# Antibody mutants against DNA polymerase III subunit chi

The target, subunit chi from Cysteiniphilum: MNIDFFILPTQDDEQFYQFVSTQVKSYYEAGKTVVIYAEDLSCKELDARLWFNGKDDFLPHAYMAEVSPDYAKLPVVLVSEAASLKGINKDILIDLTLSDMPASNELKHLVKIVDQEPLRLQASRRYYKALQQQGFTINVHKI

The starting antibody Fv: VH: QVQLVQSGAEVKKPGASVKVSCKAFGYTDIYYYMHWVRQAPGQGLEWVGWINIKNGNTNYAQKFQGRVTMTRDTSISTAYMELSRLRSDDTAVYYCAWDDMSVGILLIWGQGTMVTVSS VL: DIQMTQSPSSVSASVGDRVTIACRASESPKYRLNWYQQRPGKAPQLLIYAAYILQSGVPSRFSGSGSGTDFTLTINSLQPEDFATYYCQQGKSDPTTFGGGTKLEIK

Predicted complex (target, then binder):
Amino acid sequence: MNIDFFILPTQDDEQFYQFVSTQVKSYYEAGKTVVIYAEDLSCKELDARLWFNGKDDFLPHAYMAEVSPDYAKLPVVLVSEAASLKGINKDILIDLTLSDMPASNELKHLVKIVDQEPLRLQASRRYYKALQQQGFTINVHKI
Amino acid sequence: QVQLVQSGAEVKKPGASVKVSCKAFGYTDIYYYMHWVRQAPGQGLEWVGWINIKNGNTNYAQKFQGRVTMTRDTSISTAYMELSRLRSDDTAVYYCAWDDMSVGILLIWGQGTMVTVSS
Amino acid sequence: DIQMTQSPSSVSASVGDRVTIACRASESPKYRLNWYQQRPGKAPQLLIYAAYILQSGVPSRFSGSGSGTDFTLTINSLQPEDFATYYCQQGKSDPTTFGGGTKLEIK
Repeated sequence: MNIDFFILPTQDDEQFYQFVSTQVKSYYEAGKTVVIYAEDLSCKELDARLWFNGKDDFLPHAYMAEVSPDYAKLPVVLVSEAASLKGINKDILIDLTLSDMPASNELKHLVKIVDQEPLRLQASRRYYKALQQQGFTINVHKI
Repeated sequence: QVQLVQSGAEVKKPGASVKVSCKAFGYTDIYYYMHWVRQAPGQGLEWVGWINIKNGNTNYAQKFQGRVTMTRDTSISTAYMELSRLRSDDTAVYYCAWDDMSVGILLIWGQGTMVTVSS
Repeated sequence: DIQMTQSPSSVSASVGDRVTIACRASESPKYRLNWYQQRPGKAPQLLIYAAYILQSGVPSRFSGSGSGTDFTLTINSLQPEDFATYYCQQGKSDPTTFGGGTKLEIK
């Protein structure tokens, strides 16, 4: 399993969500499929950004809490419940929660986006340590 | 856990150079930036600069630009700080310190290396 | 460069006392304000990061607060091991800068 941590030097939500949107677009353009796991409000924020930030390119995506299950086949989906991940098979999982997402051999690529907002930073330092203690190799990208 | 162990104390004459080493034990991928901080006797902490262990890039405080060189040897997990044209006011304890995934936090510190510059 | 001004430069206190140490930045470091403890003859150790988050293993009698340009370290119920020098540091921009330090001495 590939694990990437992207560490942003900023602490405001605008720059955080802008970076997430840019990464999702980059993966989509590389032919990768993506699931974003985040709290409901974050999913709604990102869903809106992906609609309005794609003037030059349309990015097919859906927030699964708001659409029929048939939309799970889109290349980019957002979920706010861990149970929803079980039915979704994507190349990349972007975890934006403050929880320790269980790592497993079924995940091909886990992406964590970290910034300097105190709660996100604290949770990410804890999660990194937990993954490292389980023997995972983590690739770190300081932006 | 990561531990930083520095080279022993040095006594130098004015005009000489000193090279302090900092060896990391328990190295991991998140510890990319090695900072150097000095402390003159009875004085506060002064940042000297950092080196990115992965790519060798450096950033030095303006005060040390042209006199300090930071290098690393990844094969032995060791960083170096060399200070040239030493003066008596370079007498200080020199610390190496590593950040983690957080920007600007000095989390893991070496024990310090006393450098004494006297005639 | 962000200048850090720390006060007082020294303070005398007794075991059990409550002590506060102030740190002012010349411009806001946002939440990238850290506190270090340095015992005599030892390297500094991180106490608090992001202005108010205790580093793992730091006793709960330590706390950080503040916003904007004004920050405070508070030690409640001072213990013998707390007599040391304390530094604030901004981590927002290079060059990272430290306050001048506050020496906490036994009265």

Binder residues are marked HC (heavy chain) or LC (light chain), and unmarked residues belong to the target. Numbering is sequential along each chain, not by an antibody scheme.

The site spans a helical face bearing P118, L121, Q122, R125 and Y128, strand residues including I7, V140 and K142, and loop residues Q11 and Q116. All structures here are predicted, and every binding outcome is computed from them, never measured. The starting design is the first baseline.

## LC Y31S

Problem: Determine whether LC Y31S retains, exceeds or falls short of the baseline's predicted binding.

Solution: It far exceeds it in the prediction and becomes the baseline. The CDR-L1 tyrosine rests against Q11 and P118, which serine only grazes. Meanwhile, the LC K30 backbone gains a hydrogen bond to Q11, and HC Y27 meets Q132. Removing the bulky ring may let its surroundings settle closer.

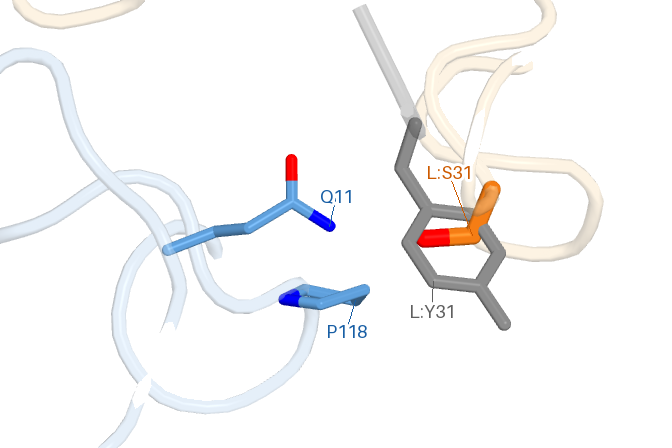
LC Y31S beside Q11 and P118, with the old side chain gray, the new one orange and target residues blue. Each close-up shows one of several predicted models, with close polar atoms joined by dashes; a bond that most other predictions lack is treated as absent in the text.

## HC V103W

Problem: Does HC V103W represent an improvement in binding?

Solution: No, a large predicted regression. In CDR-H3, valine lies against P9 and Q116, and its backbone hydrogen-bonds to Q116. The mutant cannot be placed reliably, so its contacts are unknown, but tryptophan plausibly needs more room than this spot offers.

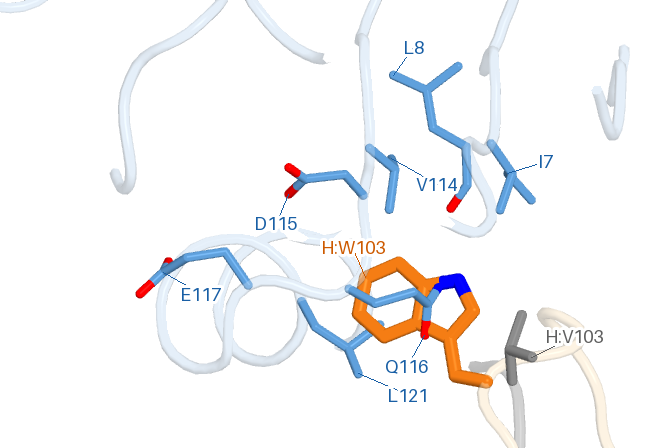
HC V103W laid onto the earlier pose, near I7, V114, Q116 and L121.

## LC K30R + LC Y49W

Problem: Does LC K30R + LC Y49W undermine what the baseline does well?

Solution: Yes, it severely undermines predicted binding. In the baseline, the LC K30 backbone bonds to Q11, while framework residue LC Y49 covers L121, Q122 and R125 and hydrogen-bonds to R125. No dependable pose emerges for the mutant, and this pair alone cannot show which mutation is responsible.

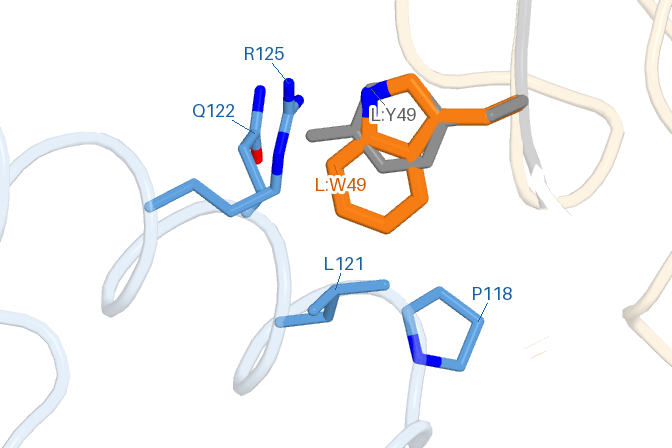
LC Y49W laid onto the earlier pose, near P118, L121, Q122 and R125.

## HC L107D + LC R32V

Problem: True or false: HC L107D + LC R32V would boost affinity.

Solution: True, predicted affinity goes up, and both mutations carry forward. HC L107 only brushes R125, whereas aspartate forms salt bridges with R125 and K129, complementing the helix's positive charge. LC V32 keeps arginine's contact with Q116 but gives up hydrogen bonds to Q11 and the P9 backbone.

The pose also shifts: HC D100 meets Y128 and HC V103 meets L121, while HC I30 and HC Y32 lose contacts. Charge pairing is an attractive explanation, but neither mutation is tested alone.

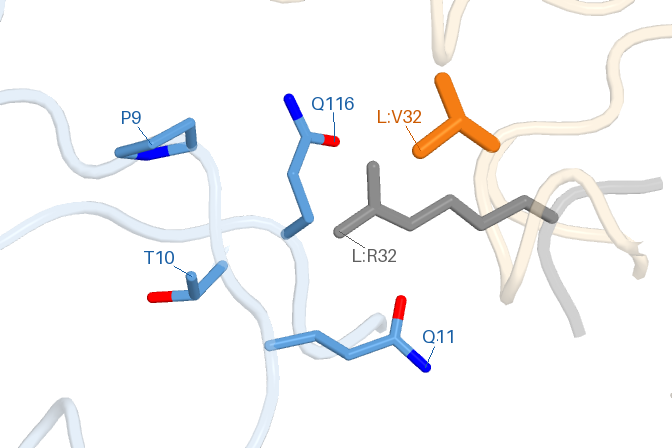
LC R32V with P9, T10, Q11 and Q116.

## HC D100G + HC V103P

Problem: Would HC D100G + HC V103P disrupt binding?

Solution: Yes, modelled binding is badly disrupted. Glycine trades aspartate's packing against Y128 for a backbone hydrogen bond to K142. Proline, which has no amide hydrogen to donate, loses valine's backbone bond to Q116 and its contact with L121. The pose moves, and HC D107 loses its bridge to K129. Either mutation could be reshaping CDR-H3.

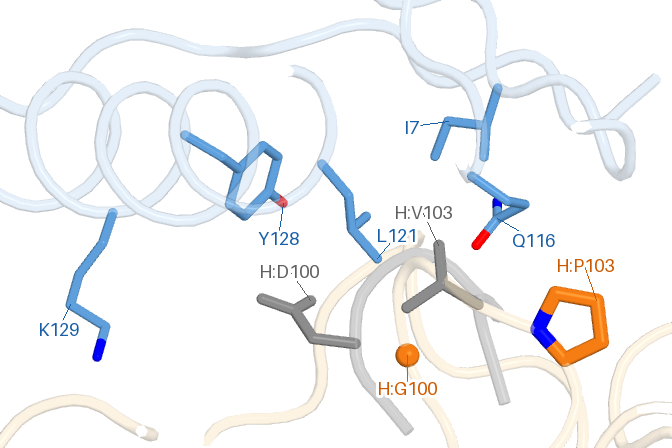
HC D100G + HC V103P with I7, Q116, L121, Y128 and K129.

## HC M101F + HC S102E

Problem: Does HC M101F + HC S102E bring about stronger binding than the baseline's?

Solution: No, predicted binding weakens sharply. Phenylalanine keeps methionine's contacts with F5, I7, R125 and Y128 and adds V140, while glutamate adds a salt bridge to K142. However, HC V103 loses its backbone bond to Q116, and HC D100 leaves Y128 to pair with R125. The local gains may come at the expense of the whole loop's fit.

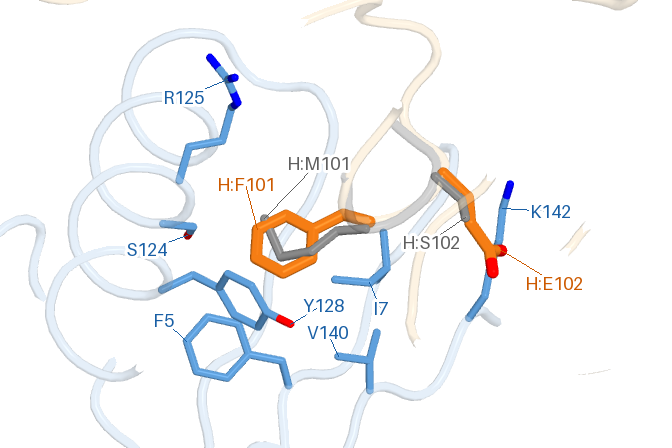
HC M101F + HC S102E with F5, I7, R125, Y128, V140 and K142.

## HC Y31S + LC Y49Q

Problem: Determine whether HC Y31S + LC Y49Q matches, beats or trails the baseline.

Solution: Its computed binding trails far behind. The pair removes two aromatic rings, HC Y31 against N139 and V140, and LC Y49 against L121, Q122 and R125. The mutant's placement is uncertain. Lost packing is a plausible cause, though the two effects cannot be separated.

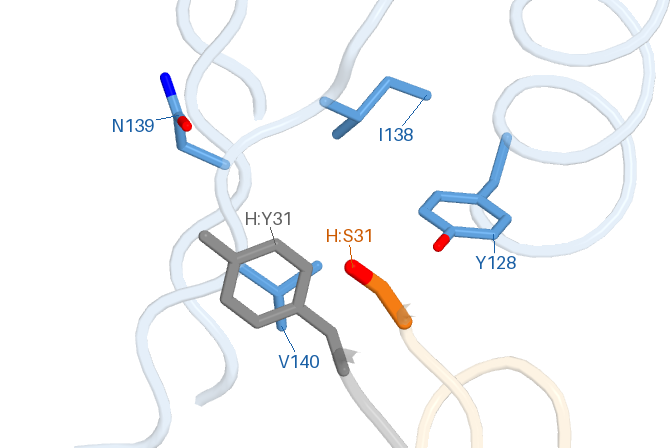
HC Y31S with Y128, I138, N139 and V140.

## LC Y49W

Problem: Is LC Y49W by itself an improvement?

Solution: No, it is a major regression in predicted binding. Tyrosine lies across L121, Q122 and R125, whereas tryptophan yields no trustworthy pose, perhaps because its larger ring crowds the helix. This mutation could therefore account for the earlier result with LC K30R, whose own effect remains unknown.

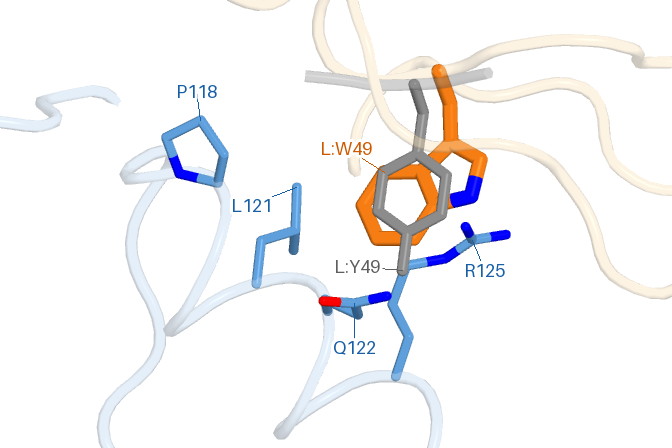
LC Y49W with P118, L121, Q122 and R125.

## HC Y31N

Problem: Does HC Y31N undermine the baseline's strengths?

Solution: No, it builds on them, improving predicted binding, and becomes the baseline. The CDR-H1 tyrosine leans on N139 and V140. Asparagine keeps the V140 contact and adds hydrogen bonds to Y128 and the I138 backbone. Its compact amide, able to both donate and accept, seems to suit these polar partners better than a ring.

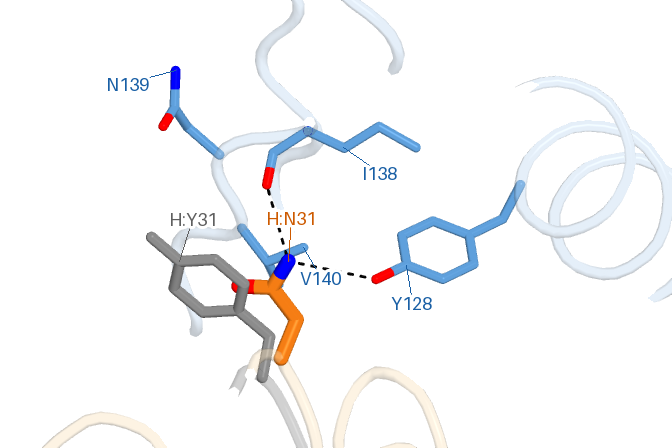
HC Y31N with Y128, I138, N139 and V140.

## HC D29N

Problem: True or false: HC D29N would raise affinity.

Solution: False; predicted affinity stays about level, and the baseline stands. Aspartate hydrogen-bonds to Y128 and Q132, which asparagine hardly reaches. These CDR-H1 bonds apparently add little, perhaps because water can serve the same groups.

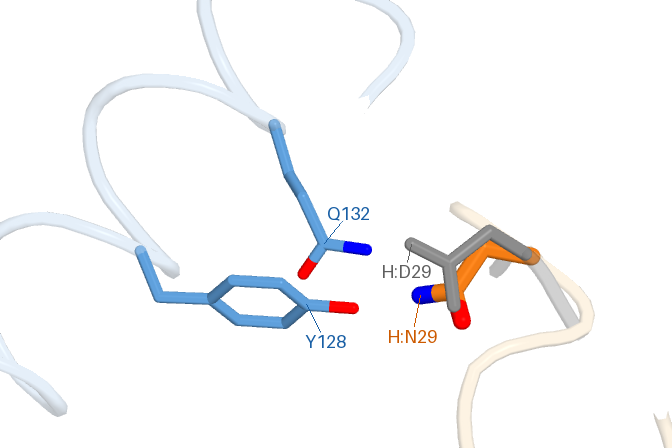
HC D29N with Y128 and Q132.

## HC N31S + HC D107E

Problem: Would HC N31S + HC D107E disturb binding?

Solution: Yes, binding is expected to suffer. Serine still engages Y128, I138 and V140, although it now bonds to Y128 through its backbone. Glutamate preserves the bridges to R125 and K129. Such similar contacts do not explain the decline.

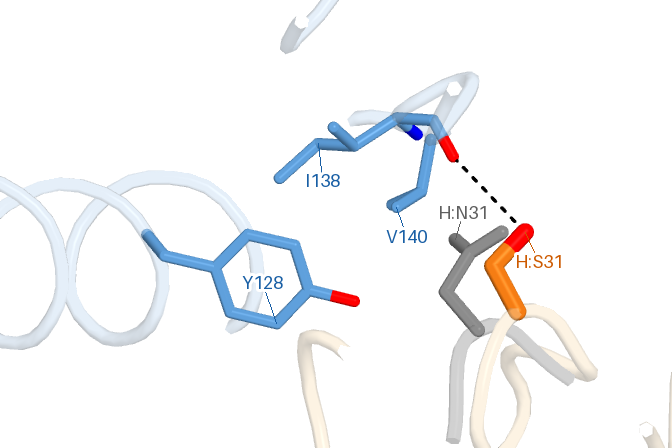
HC N31S with Y128, I138 and V140.

## HC D100S

Problem: Does HC D100S produce stronger binding than the baseline's?

Solution: No, computed binding is much weaker. Aspartate sits against Y128, and with serine the complex has no reliable arrangement. Serine may be too small to maintain that packing or support the shape of CDR-H3.

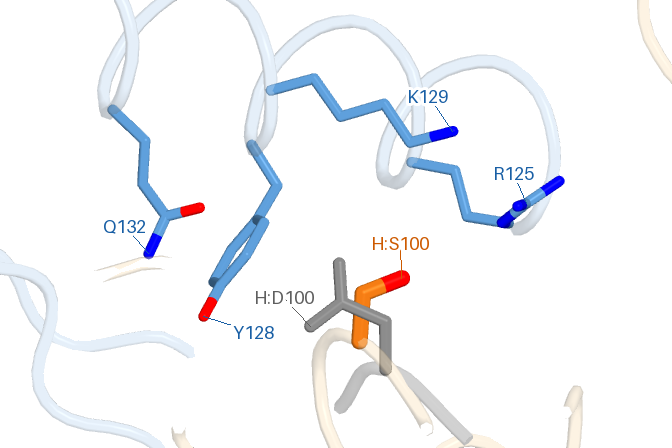
HC D100S with R125, Y128, K129 and Q132.

## LC K30T + LC K92P

Problem: Determine whether LC K30T + LC K92P retains, exceeds or falls short of baseline binding.

Solution: It is predicted to fall short. LC K30 rests on Q11, which threonine merely skims. In CDR-L3, proline forfeits the hydrogen bond from LC K92 to the P9 backbone. The backbone bond from HC V103 to Q116 also disappears, and any of these losses could contribute.

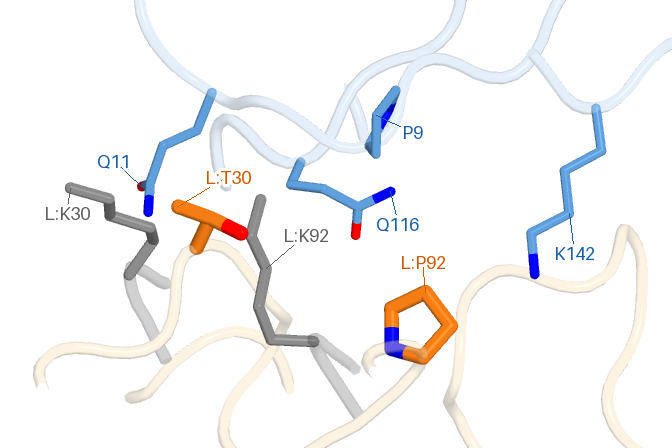
LC K30T + LC K92P near P9, Q11, Q116 and K142, with the old binder laid onto the new pose.

## HC S102P + LC P29I

Problem: Does HC S102P + LC P29I represent an improvement?

Solution: Yes, a predicted improvement, and the pair joins the baseline. HC P102 stays against K142 but loses serine's backbone bond to it. LC I29 just reaches Q11, where proline has no steady contact. HC M101 lets go of F5, and LC S31 of Q116 and P118.

The contacts do not explain the gain. Proline restricts backbone motion, so stiffening CDR-H3 or freeing CDR-L1 might help.

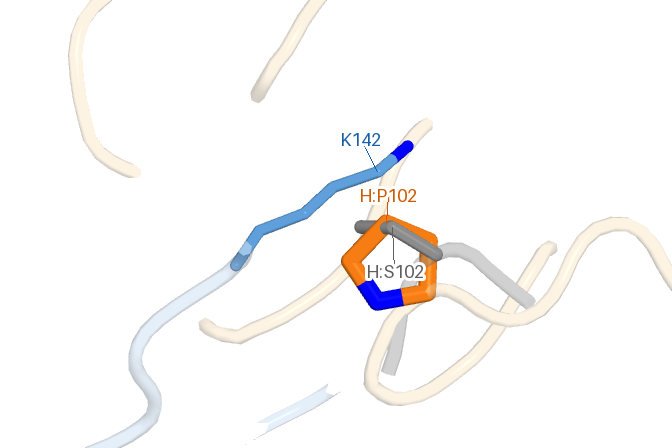
HC S102P with K142.

## HC V103R + LC A50V

Problem: Does HC V103R + LC A50V undercut what the baseline achieves?

Solution: Yes, predicted binding drops steeply. HC V103 touches L121 and bonds to Q116 through its backbone, while LC A50 in CDR-L2 sits against P118. Both replacements are larger, and the mutant finds no convincing pose. Crowding would fit the HC V103W result, but either position could be responsible.

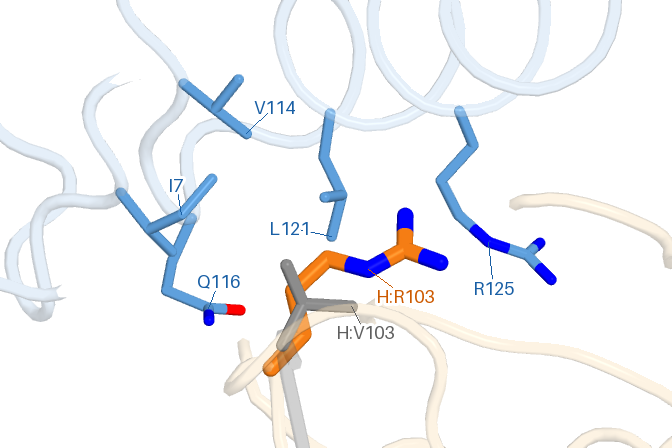
HC V103R laid onto the earlier pose, near I7, V114, Q116, L121 and R125.

## HC K54S + HC D100Y

Problem: True or false: HC K54S + HC D100Y would increase affinity.

Solution: False; modelled affinity is roughly unchanged, and the baseline stays. In CDR-H2, serine loses lysine's hydrogen bond to the V140 backbone. Tyrosine keeps the Y128 contact, extends over R125 and K129, and bonds to the R125 backbone. Gain and loss may cancel. At least in this pairing, HC position 100 needs no negative charge.

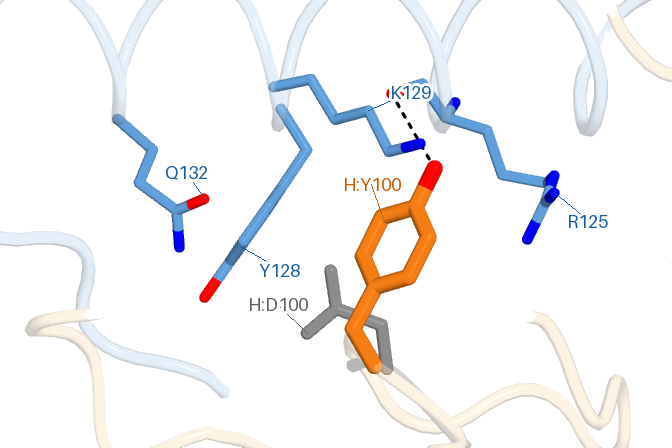
HC D100Y with R125, Y128, K129 and Q132.

## What this target wants from a binder

The best design overall: VH: QVQLVQSGAEVKKPGASVKVSCKAFGYTDINYYMHWVRQAPGQGLEWVGWINIKNGNTNYAQKFQGRVTMTRDTSISTAYMELSRLRSDDTAVYYCAWDDMPVGILDIWGQGTMVTVSS VL: DIQMTQSPSSVSASVGDRVTIACRASESIKSVLNWYQQRPGKAPQLLIYAAYILQSGVPSRFSGSGSGTDFTLTINSLQPEDFATYYCQQGKSDPTTFGGGTKLEIK

It carries HC Y31N + HC S102P + HC L107D and LC P29I + LC Y31S + LC R32V. Its predicted binding is far better than the starting design's, and its interface is modelled with confidence.

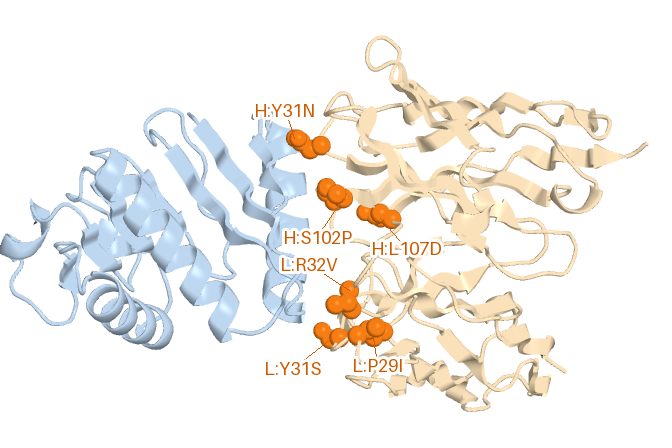
The final complex, with the target pale blue, the binder pale orange and side chains that differ from the start as orange spheres.

Along the helix, the predictions favor aspartate at HC 107, facing R125 and K129, and tyrosine at LC 49, across L121, Q122 and R125. LC A50, LC Y52 and LC I53 cover P118.

In CDR-H3, they favor enough side chain at HC 100 to reach Y128, methionine at HC 101 against I7, R125 and Y128, and proline at HC 102 beside K142. A compact valine suits HC 103, with its backbone bonded to Q116.

Around this core, modest side chains fare best: HC N31 bonding to Y128 and I138, LC S31 bonding to Q11, and LC V32 against Q116. The preferences at HC 101, HC 102, HC 107, LC 29 and LC 32 rest only on paired mutations.

The predictions argue against bulk at HC 103, tryptophan at LC 49 and very small residues at HC 100. They also caution against adding contacts at the cost of the bond between HC V103 and Q116.